# Side-chain preferences of a minibinder against a BppU family baseplate protein

The target is a BppU family phage baseplate upper protein from Peptostreptococcaceae, or possibly one domain of it.

Target sequence: MFKNNLLRIFTIDVDMKTIGKNINTKALFNTKDYKTSILKFNLSMDNKPLDISNCKVIVRILKGNKDKVEIEGKILDAENGVVIVGLNKRALECIGENWVELLVQYNEQKLYSPRMYYTVSNNIYGKGDA

Starting minibinder: GPKEIDELLEDPAMVQLVGVLDELNKIVAKQSGGDPDALPQLSIPEIRELVREYMDNNEKPRKKFSIEEMLEKFDILMKNIH

Here is the predicted structure of the unmutated complex.
């Protein structure tokens, strides 16, 4: 739960050369969180920020129930590889580990991030809380 | 009606505002010595003033969007989540 900041922003440093690892982002959300949930990714390659100018970024989410959500990542700082994504209700509805990967597209070229996950829990009143 | 956060972020000015708020969060956290229990509670007008000050002191975001536009987007964001 954040204080004095009305947005819950989790920053994740992503080394695009990390292959075959499952990364815990440490991002924690509540299934009842509303209008406040943001993931911010700092993309790097070879220990340098990845320039994503003229790229399209897709945030691919595989929920614990195997449903898929894709959200276009919004480029905040292209030269330094900074992307944000707002998590909608569909992205937060499944309790447990929800898997994420970024797809960076430049023309016909595609680059996938390592597999990551964020965790969703119930609030203290449980499923029936309005 | 109120919009989901991903819908609000279709506006590039709103994306920039989120960046500003995140930088302000880092500044406040550093001033608190990294202790989450020492973080100040700021009112909406106080946060709005911090946004204004950040924009006034930083050339890069000011080149993309005016201070006035950033404050307008802040007001929209606060109205949408409250």
């Amino acid at each position: 739960m954040f204080k004095n900041n009305l947005l819950r922003i989790f920053t994740i440093d992503v080394d695009m050369k990390t292959i075959g690892k499952n990364i815990n982002t440490k991002a924690l959300f509540n299934t009842k969180d509303y209008k406040t949930s943001i993931l911010k990714f700092n993309l790097s390659m070879d220990n340098k920020p990845l320039d994503i100018s003229n790229c399209k970024v897709i945030v691919r989410i595989l929920k614990g129930n195997k449903d898929k959500v894709e959200i276009e990542g919004k480029i905040l700082d292209a030269e330094n590889g900074v992307v944000i994504v707002g998590l909608n209700k569909r992205a937060l509805e499944c309790i447990g580990e929800n898997w994420v990967e970024l797809l960076v597209q430049y023309n016909e070229q595609k680059l996938y991030s390592p597999r990551m996950y964020y965790t969703v829990s119930n609030n203290i009143y449980g499923k029936g809380d309005a | 009606g109120p919009k989901e956060i991903d819908e609000l972020l279709e506006d590039p000015a709103m994306v920039q505002l989120v960046g500003v708020l995140d930088e302000l969060n880092k500044i406040v956290a550093k001033q608190s010595g990294g202790d989450p229990d020492a973080l100040p509670q700021l009112s909406i007008p106080e946060i709005r003033e911090l946004v204004r000050e950040y924009m006034d002191n930083n050339e890069k975001p000011r080149k993309k969007f005016s201070i006035e536009e950033m404050l307008e987007k802040f007001d929209i964001l606060m109205k949408n989540i409250h």

All structures and binding effects described here are computed predictions, not measurements.

## Helices 1 and 2 against the target's strands

The first step, L9A+K64R, is predicted to bind far worse than the starting design. The binder's L9, in helix 1, rests against target I84, while its K64, in helix 4, only grazes target L76. The variant has no reliable pose. Shortening leucine to alanine plausibly removes hydrophobic packing, although the two mutations cannot be separated. The starting sequence remains the working design.

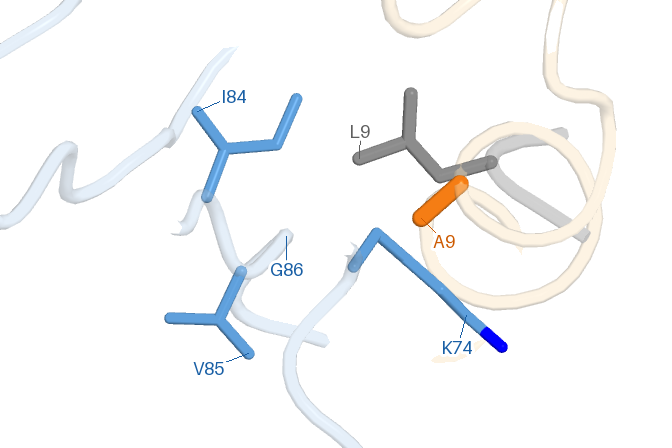
L9A laid onto the earlier design's pose near target K74, I84, V85 and G86, with the old side chain gray, the new one orange and target residues blue. Only one of the repeated predictions is pictured each time, with dashes for its possible hydrogen bonds; some don't hold up in repeat predictions, and the text doesn't count them.

V15Y+Q16K, in helix 2, also scores far below the working design. Tyrosine meets the same target residues as valine, K74, L76 and I84, and position 16 remains at the margin of target L76. Elsewhere, binder L9 leaves target I84, binder P2 leaves target K35, and the salt bridge from binder K60 to target D77 breaks. The larger ring may prevent the helix from seating closely.

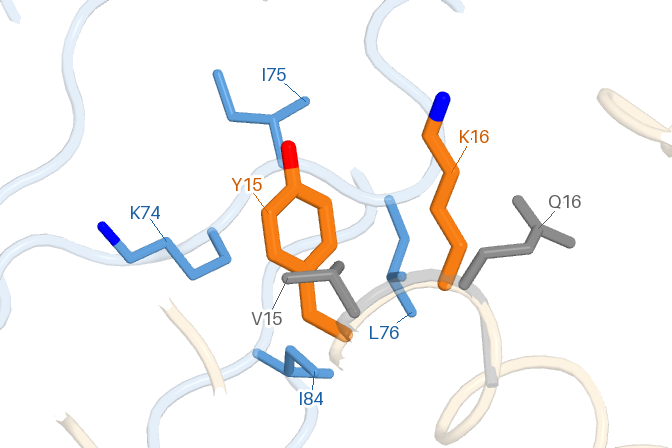
V15Y+Q16K beside target K74, I75, L76 and I84.

For I5Y+N80S, the predicted effect is strongly negative. Binder I5, in helix 1, lies against target K35, I38 and G86, and tyrosine adds target L7 to these. Position 80, in helix 5, keeps its backbone hydrogen bond to target K35. The binder's N-terminus rearranges, however: P2 loses target K35, and E4 trades its contacts with target N88 and K89 for a salt bridge to K35. Tyrosine may be too bulky to fit without displacing its neighbours.

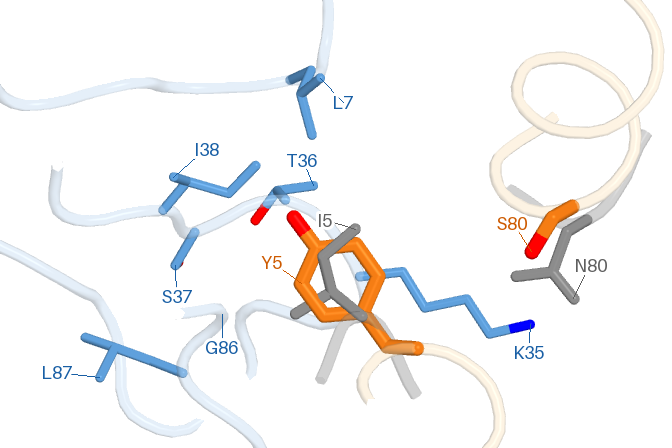
I5Y+N80S with target L7, K35, I38 and G86.

N25R+N80A scores level with the working design and is not kept. In helix 2, arginine replaces an asparagine that skims target N5, and it hydrogen-bonds to the backbone of target L7. Alanine at 80 preserves the bond to target K35, as expected of a main-chain interaction. Binder V18 and I47 gain packing while P2 and H82 lose it, so the changes may cancel.

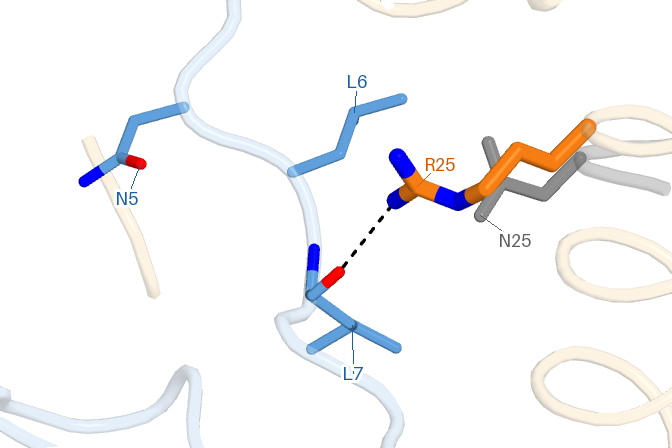
N25R near target N5, L6 and L7.

## The binder's termini and the target loop around K35

E4P is predicted to bind better and becomes the working design. The glutamate, in the loop before helix 1, lies against target N88 and K89 and hydrogen-bonds to the K89 backbone. Proline packs on target Y34 instead, and binder I5 now forms a main-chain hydrogen bond with that tyrosine. Binder V18 and L77 also reach target L7, though H82 leaves target L6. Proline suits an aromatic neighbour, and its rigidity probably helps align the adjacent backbone.

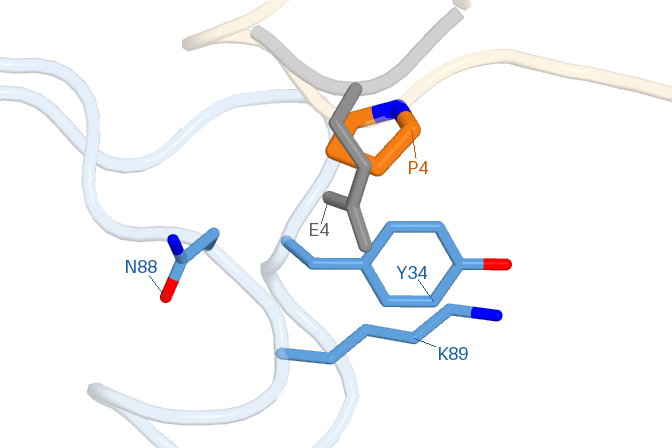
E4P with target Y34, N88 and K89.

The next step, I5L+S43A, gives a poorer predicted binder. Leucine touches a broader stretch of the target, adding L7, T36 and S37, but the main-chain bond to target Y34 disappears. Binder P4 also loses target Y34, and binder D6 loses target G86. Alanine at loop position 43 merely brushes target N4, where serine has no lasting contact. The β-branched shape of isoleucine may hold this segment in a way that its isomer cannot.

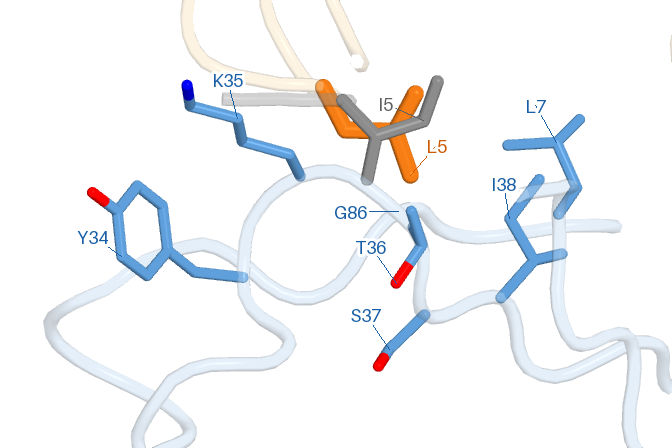
I5L among target L7, Y34, K35, T36, S37, I38 and G86.

K3A+I81T likewise scores below the working design. Binder position 3 hardly meets target K35 with either side chain. Binder I81, in helix 5, packs against target N5, L6 and T36 and makes a backbone hydrogen bond to target K35, whereas threonine retains only the L6 contact. Helix 2 picks up target M1 and F2, but binder V18 loses target L7. The smaller, more polar residue at 81 is the likelier cause of the decline.

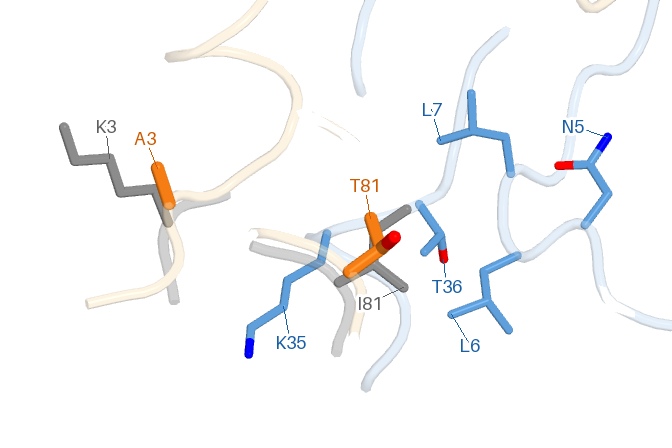
I81T+K3A near target N5, L6, K35 and T36.

## The central loop and the surrounding helices

L21F+L39I leaves predicted binding about the same and is set aside. Phenylalanine in helix 2 turns a glancing contact with target L7 into proper packing, while loop position 39 moves from target L6 to target F2 and K3. Helix 2 gains contacts with target M1, F2 and K40, but binder V18 again loses L7. Packing seems to be redistributed with little net benefit.

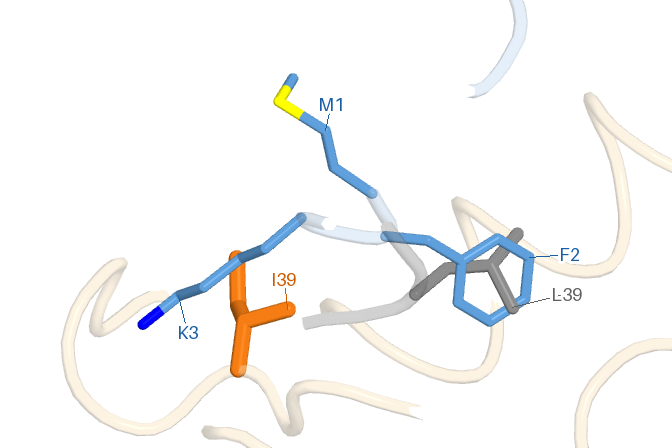
L39I near target M1, F2 and K3, with the old binder laid onto the new pose.

V15E+V18Y is a much poorer predicted binder, with no dependable pose. Both valines lie on the target-facing side of helix 2, V15 against target K74, L76 and I84, and V18 against target L7, I38 and I84. Glutamate brings a charge to a largely nonpolar patch, even with target K74 nearby, and tyrosine demands much more room. Either could be disruptive.

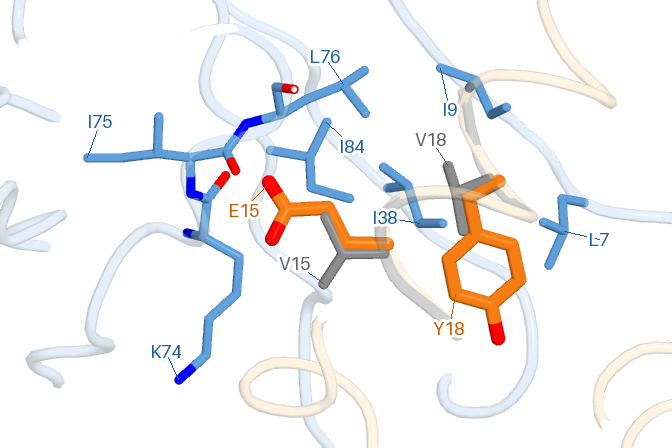
V15E+V18Y laid onto the earlier design's pose near target L7, I38, K74, L76 and I84.

The predicted effect of D6S+P40R is positive, and both mutations enter the working design. Serine in helix 1 keeps the contact with target G86 but gives up aspartate's packing and hydrogen bond with target N88. In the central loop, binder P40 only skirts target K3, N4 and L6. Arginine packs against target F2 and L6, pairs its main chain with those of target K3 and N4, and hydrogen-bonds to the backbone of target L6 and L7, despite the like charge of nearby target R8. Replacing proline frees a backbone NH and may let the loop align with the target's N-terminal segment, though D6S could also contribute.

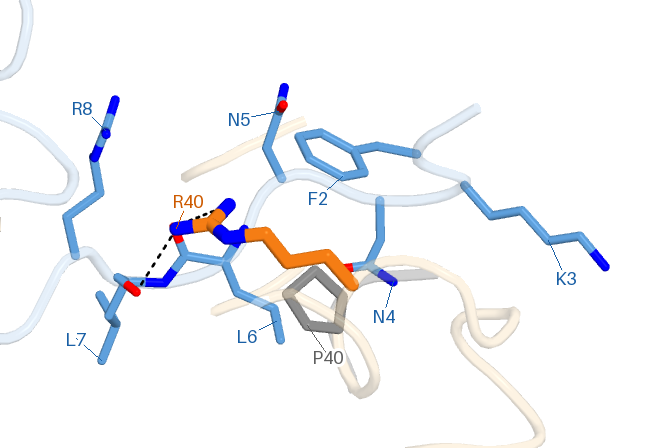
P40R alongside target F2, K3, N4, L6, L7 and R8.

R40E+L77Y scores about even with the working design, which stays unchanged. Glutamate retains the backbone bonding to target N4 and the packing on target L6, but loses arginine's other contacts, including the unfavorable approach to target R8. In helix 5, tyrosine exchanges leucine's packing on target L7 for packing and a hydrogen bond to the backbone at target L6. Binder I5 and L21 gain contacts, while I5 loses target L7 and both I81 and H82 lose contacts with target N5. A positive charge at binder position 40 appears dispensable in this combination.

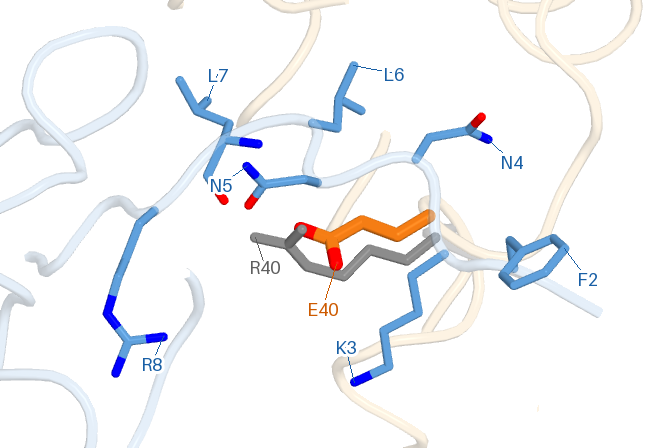
R40E beside target F2, K3, N4, L6, L7 and R8.

L9A+L39F is predicted to bind far worse, and no trustworthy pose emerges. Binder L9 is again cut back from target I84, while a larger ring replaces the loop leucine that contacts target L6. The same result with a different companion mutation strengthens the suspicion that alanine is too small at position 9.

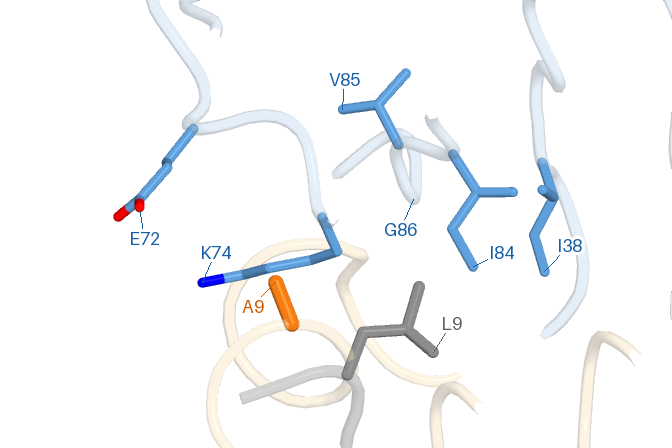
L9A laid onto the earlier design's pose near target I38, K74, I84 and G86.

K26T+R40G has an essentially neutral predicted effect and is not adopted. Threonine in helix 2 removes the like-charge approach of binder K26 to target K40 and makes no stable contact of its own. Glycine at binder position 40 keeps only the main-chain hydrogen bond with target N4. That bond, shared by arginine, glutamate and glycine, may matter more than the side chain, although relief of repulsion at 26 could mask a loss.

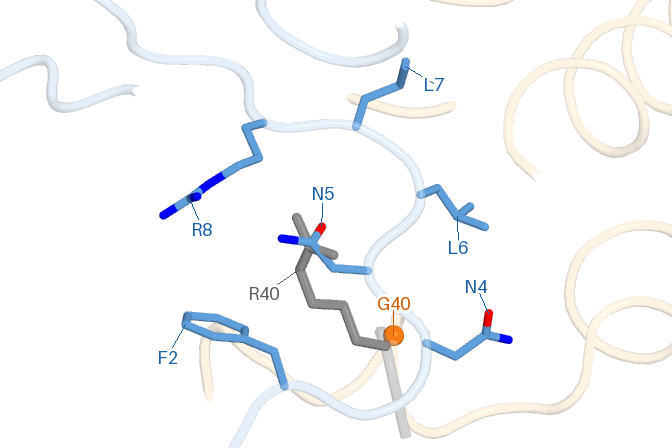
R40G with target F2, N4, L6, L7 and R8.

L9M+I81V scores below the working design. Methionine extends beyond target I84 to I38, V85 and G86, yet binder V15 loses target L76. Valine at 81 still packs against target N5 and T36, but its backbone hydrogen bond shifts from target K35 to N5. The longer side chain at 9 may nudge helix 2 aside, or the shorter one at 81 may fit less well.

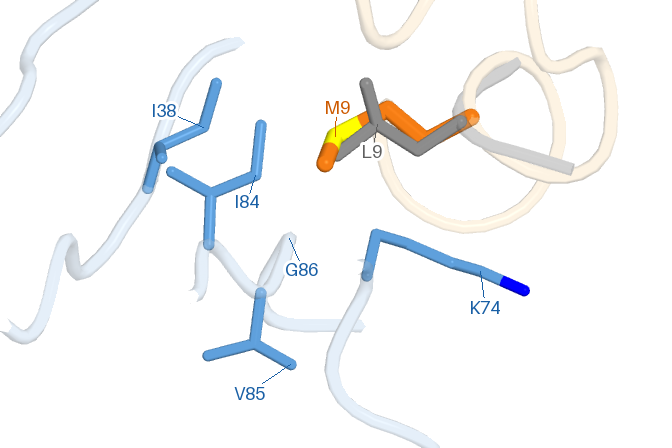
L9M near target I38, K74, I84, V85 and G86.

E59P makes no appreciable difference to predicted binding and is not carried forward. Neither residue at this helix 4 position has a persistent contact with the target. Proline often disturbs helices, but any such effect here does not show in the outcome.

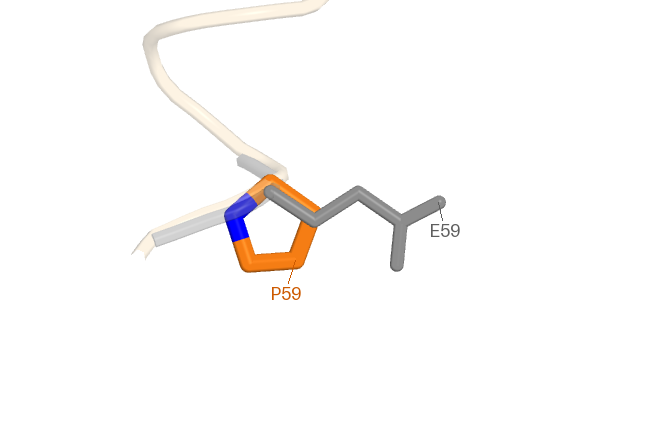
E59P, with no target residue close enough to be drawn.

## Contacts with the target's N-terminal segment and strands

L21Q+N25S is a better predicted binder, and the working design takes on both mutations. Binder L21 scarcely reaches target L7, whereas glutamine packs against target L6 and L7 and hydrogen-bonds to the L7 backbone. Position 25 has no steady partner before or after, and target I9 passes from binder D22 to V18. Glutamine plausibly suits a site where nonpolar side chains adjoin exposed backbone, but an indirect contribution from serine cannot be excluded.

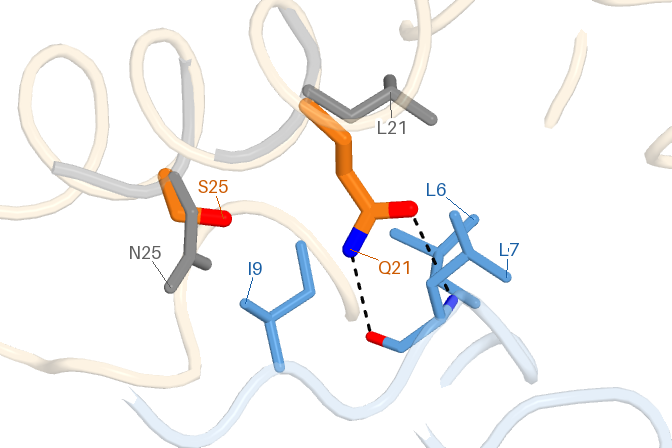
L21Q+N25S near target L6, L7 and I9.

With I5H+V15M, the predicted effect is severely negative and the pose becomes uncertain. Binder I5 contacts target L7, K35, I38 and G86 and bonds to the main chain of Y34, while binder V15 covers target K74, L76 and I84. A polar ring and a long, flexible chain replace these β-branched residues, and either may spoil a close fit.

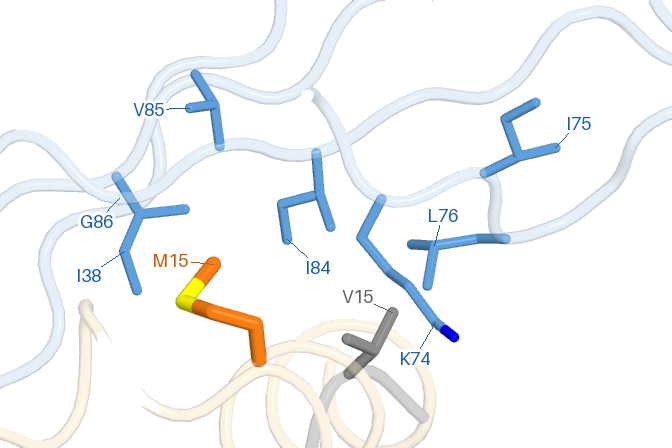
V15M laid onto the earlier design's pose near target K74, L76 and I84.

R40K alone scores far below the working design and yields no reliable pose. Binder R40 packs against target K3 and L6 and hydrogen-bonds with the target backbone at N4, L6 and L7. Lysine keeps the charge but lacks the guanidinium group. That difference is an insufficient explanation, since glutamate and glycine are tolerated in earlier combinations, and the contacts do not account for so large a drop.

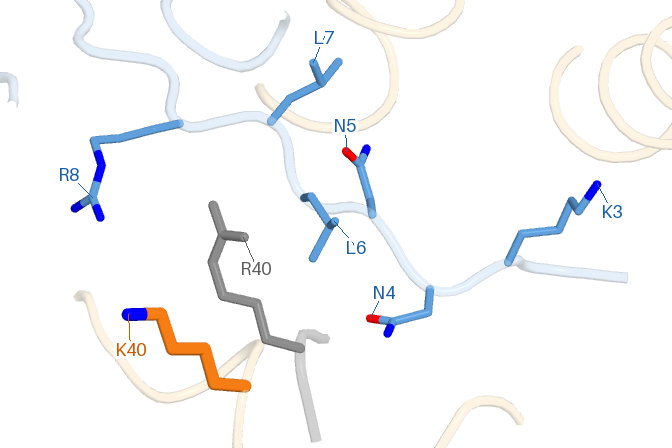
R40K laid onto the earlier design's pose near target K3, N4, L6, L7 and R8.

L9M+K26F is predicted to bind much worse, again without a credible pose. Methionine replaces the leucine that rests on target I84, and phenylalanine replaces the binder lysine near target K40. Removing that like-charge pair might be expected to help, but methionine may fit poorly, or the aromatic ring may be unwelcome at this charged site.

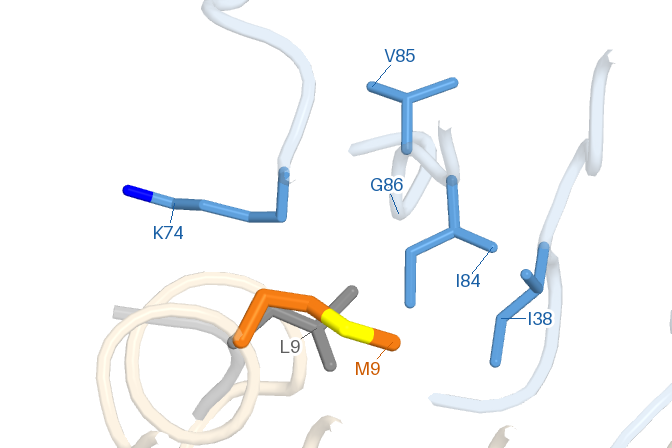
L9M laid onto the earlier design's pose near target I38, K74, I84 and G86.

## What the target wants from a binder

The best design carries E4P+D6S+L21Q+N25S+P40R. It is predicted to bind far better than the starting design, and its interface is modelled with confidence.

Final sequence: GPKPISELLEDPAMVQLVGVQDELSKIVAKQSGGDPDALRQLSIPEIRELVREYMDNNEKPRKKFSIEEMLEKFDILMKNIH

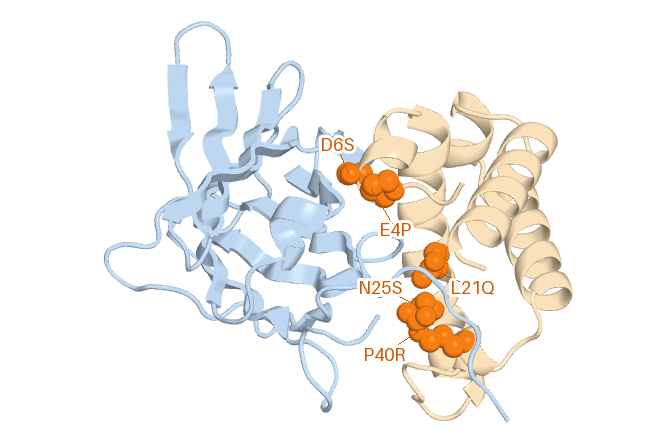
The whole final complex, with the target pale blue, the binder pale orange and side chains that differ from the start as orange spheres.

The predictions favor compact aliphatic residues over the target's strands. Binder I5, L9, V15 and V18 together cover target L7, I9, I38, L76, I84 and G86, and binder I81 packs against target N5, L6 and T36. Every variant altering one of these binder positions scores lower, although each includes a second mutation. At the rim, binder E10, D22, D37 and K60 form modelled salt bridges with target K74, K40, K3 and D77, respectively, none of which is tested directly.

Along the target's loops, the predictions favor backbone hydrogen bonding. Proline at binder position 4, the only gain traced to a single mutation, packs on target Y34 beside the main-chain bond from binder I5. Glutamine at 21 reaches the backbone of target L7. At 40, the preference seems to be for a residue able to pair its main chain with target N4, with arginine as the retained choice and glutamate or glycine tolerated in combination.

The models argue against lysine at binder position 40, alanine or methionine at 9, smaller residues at 81, and added bulk, charge or altered branching at 5, 15 and 18. Extra contacts alone are a poor guide, since several variants touch more of the target yet are predicted to bind worse.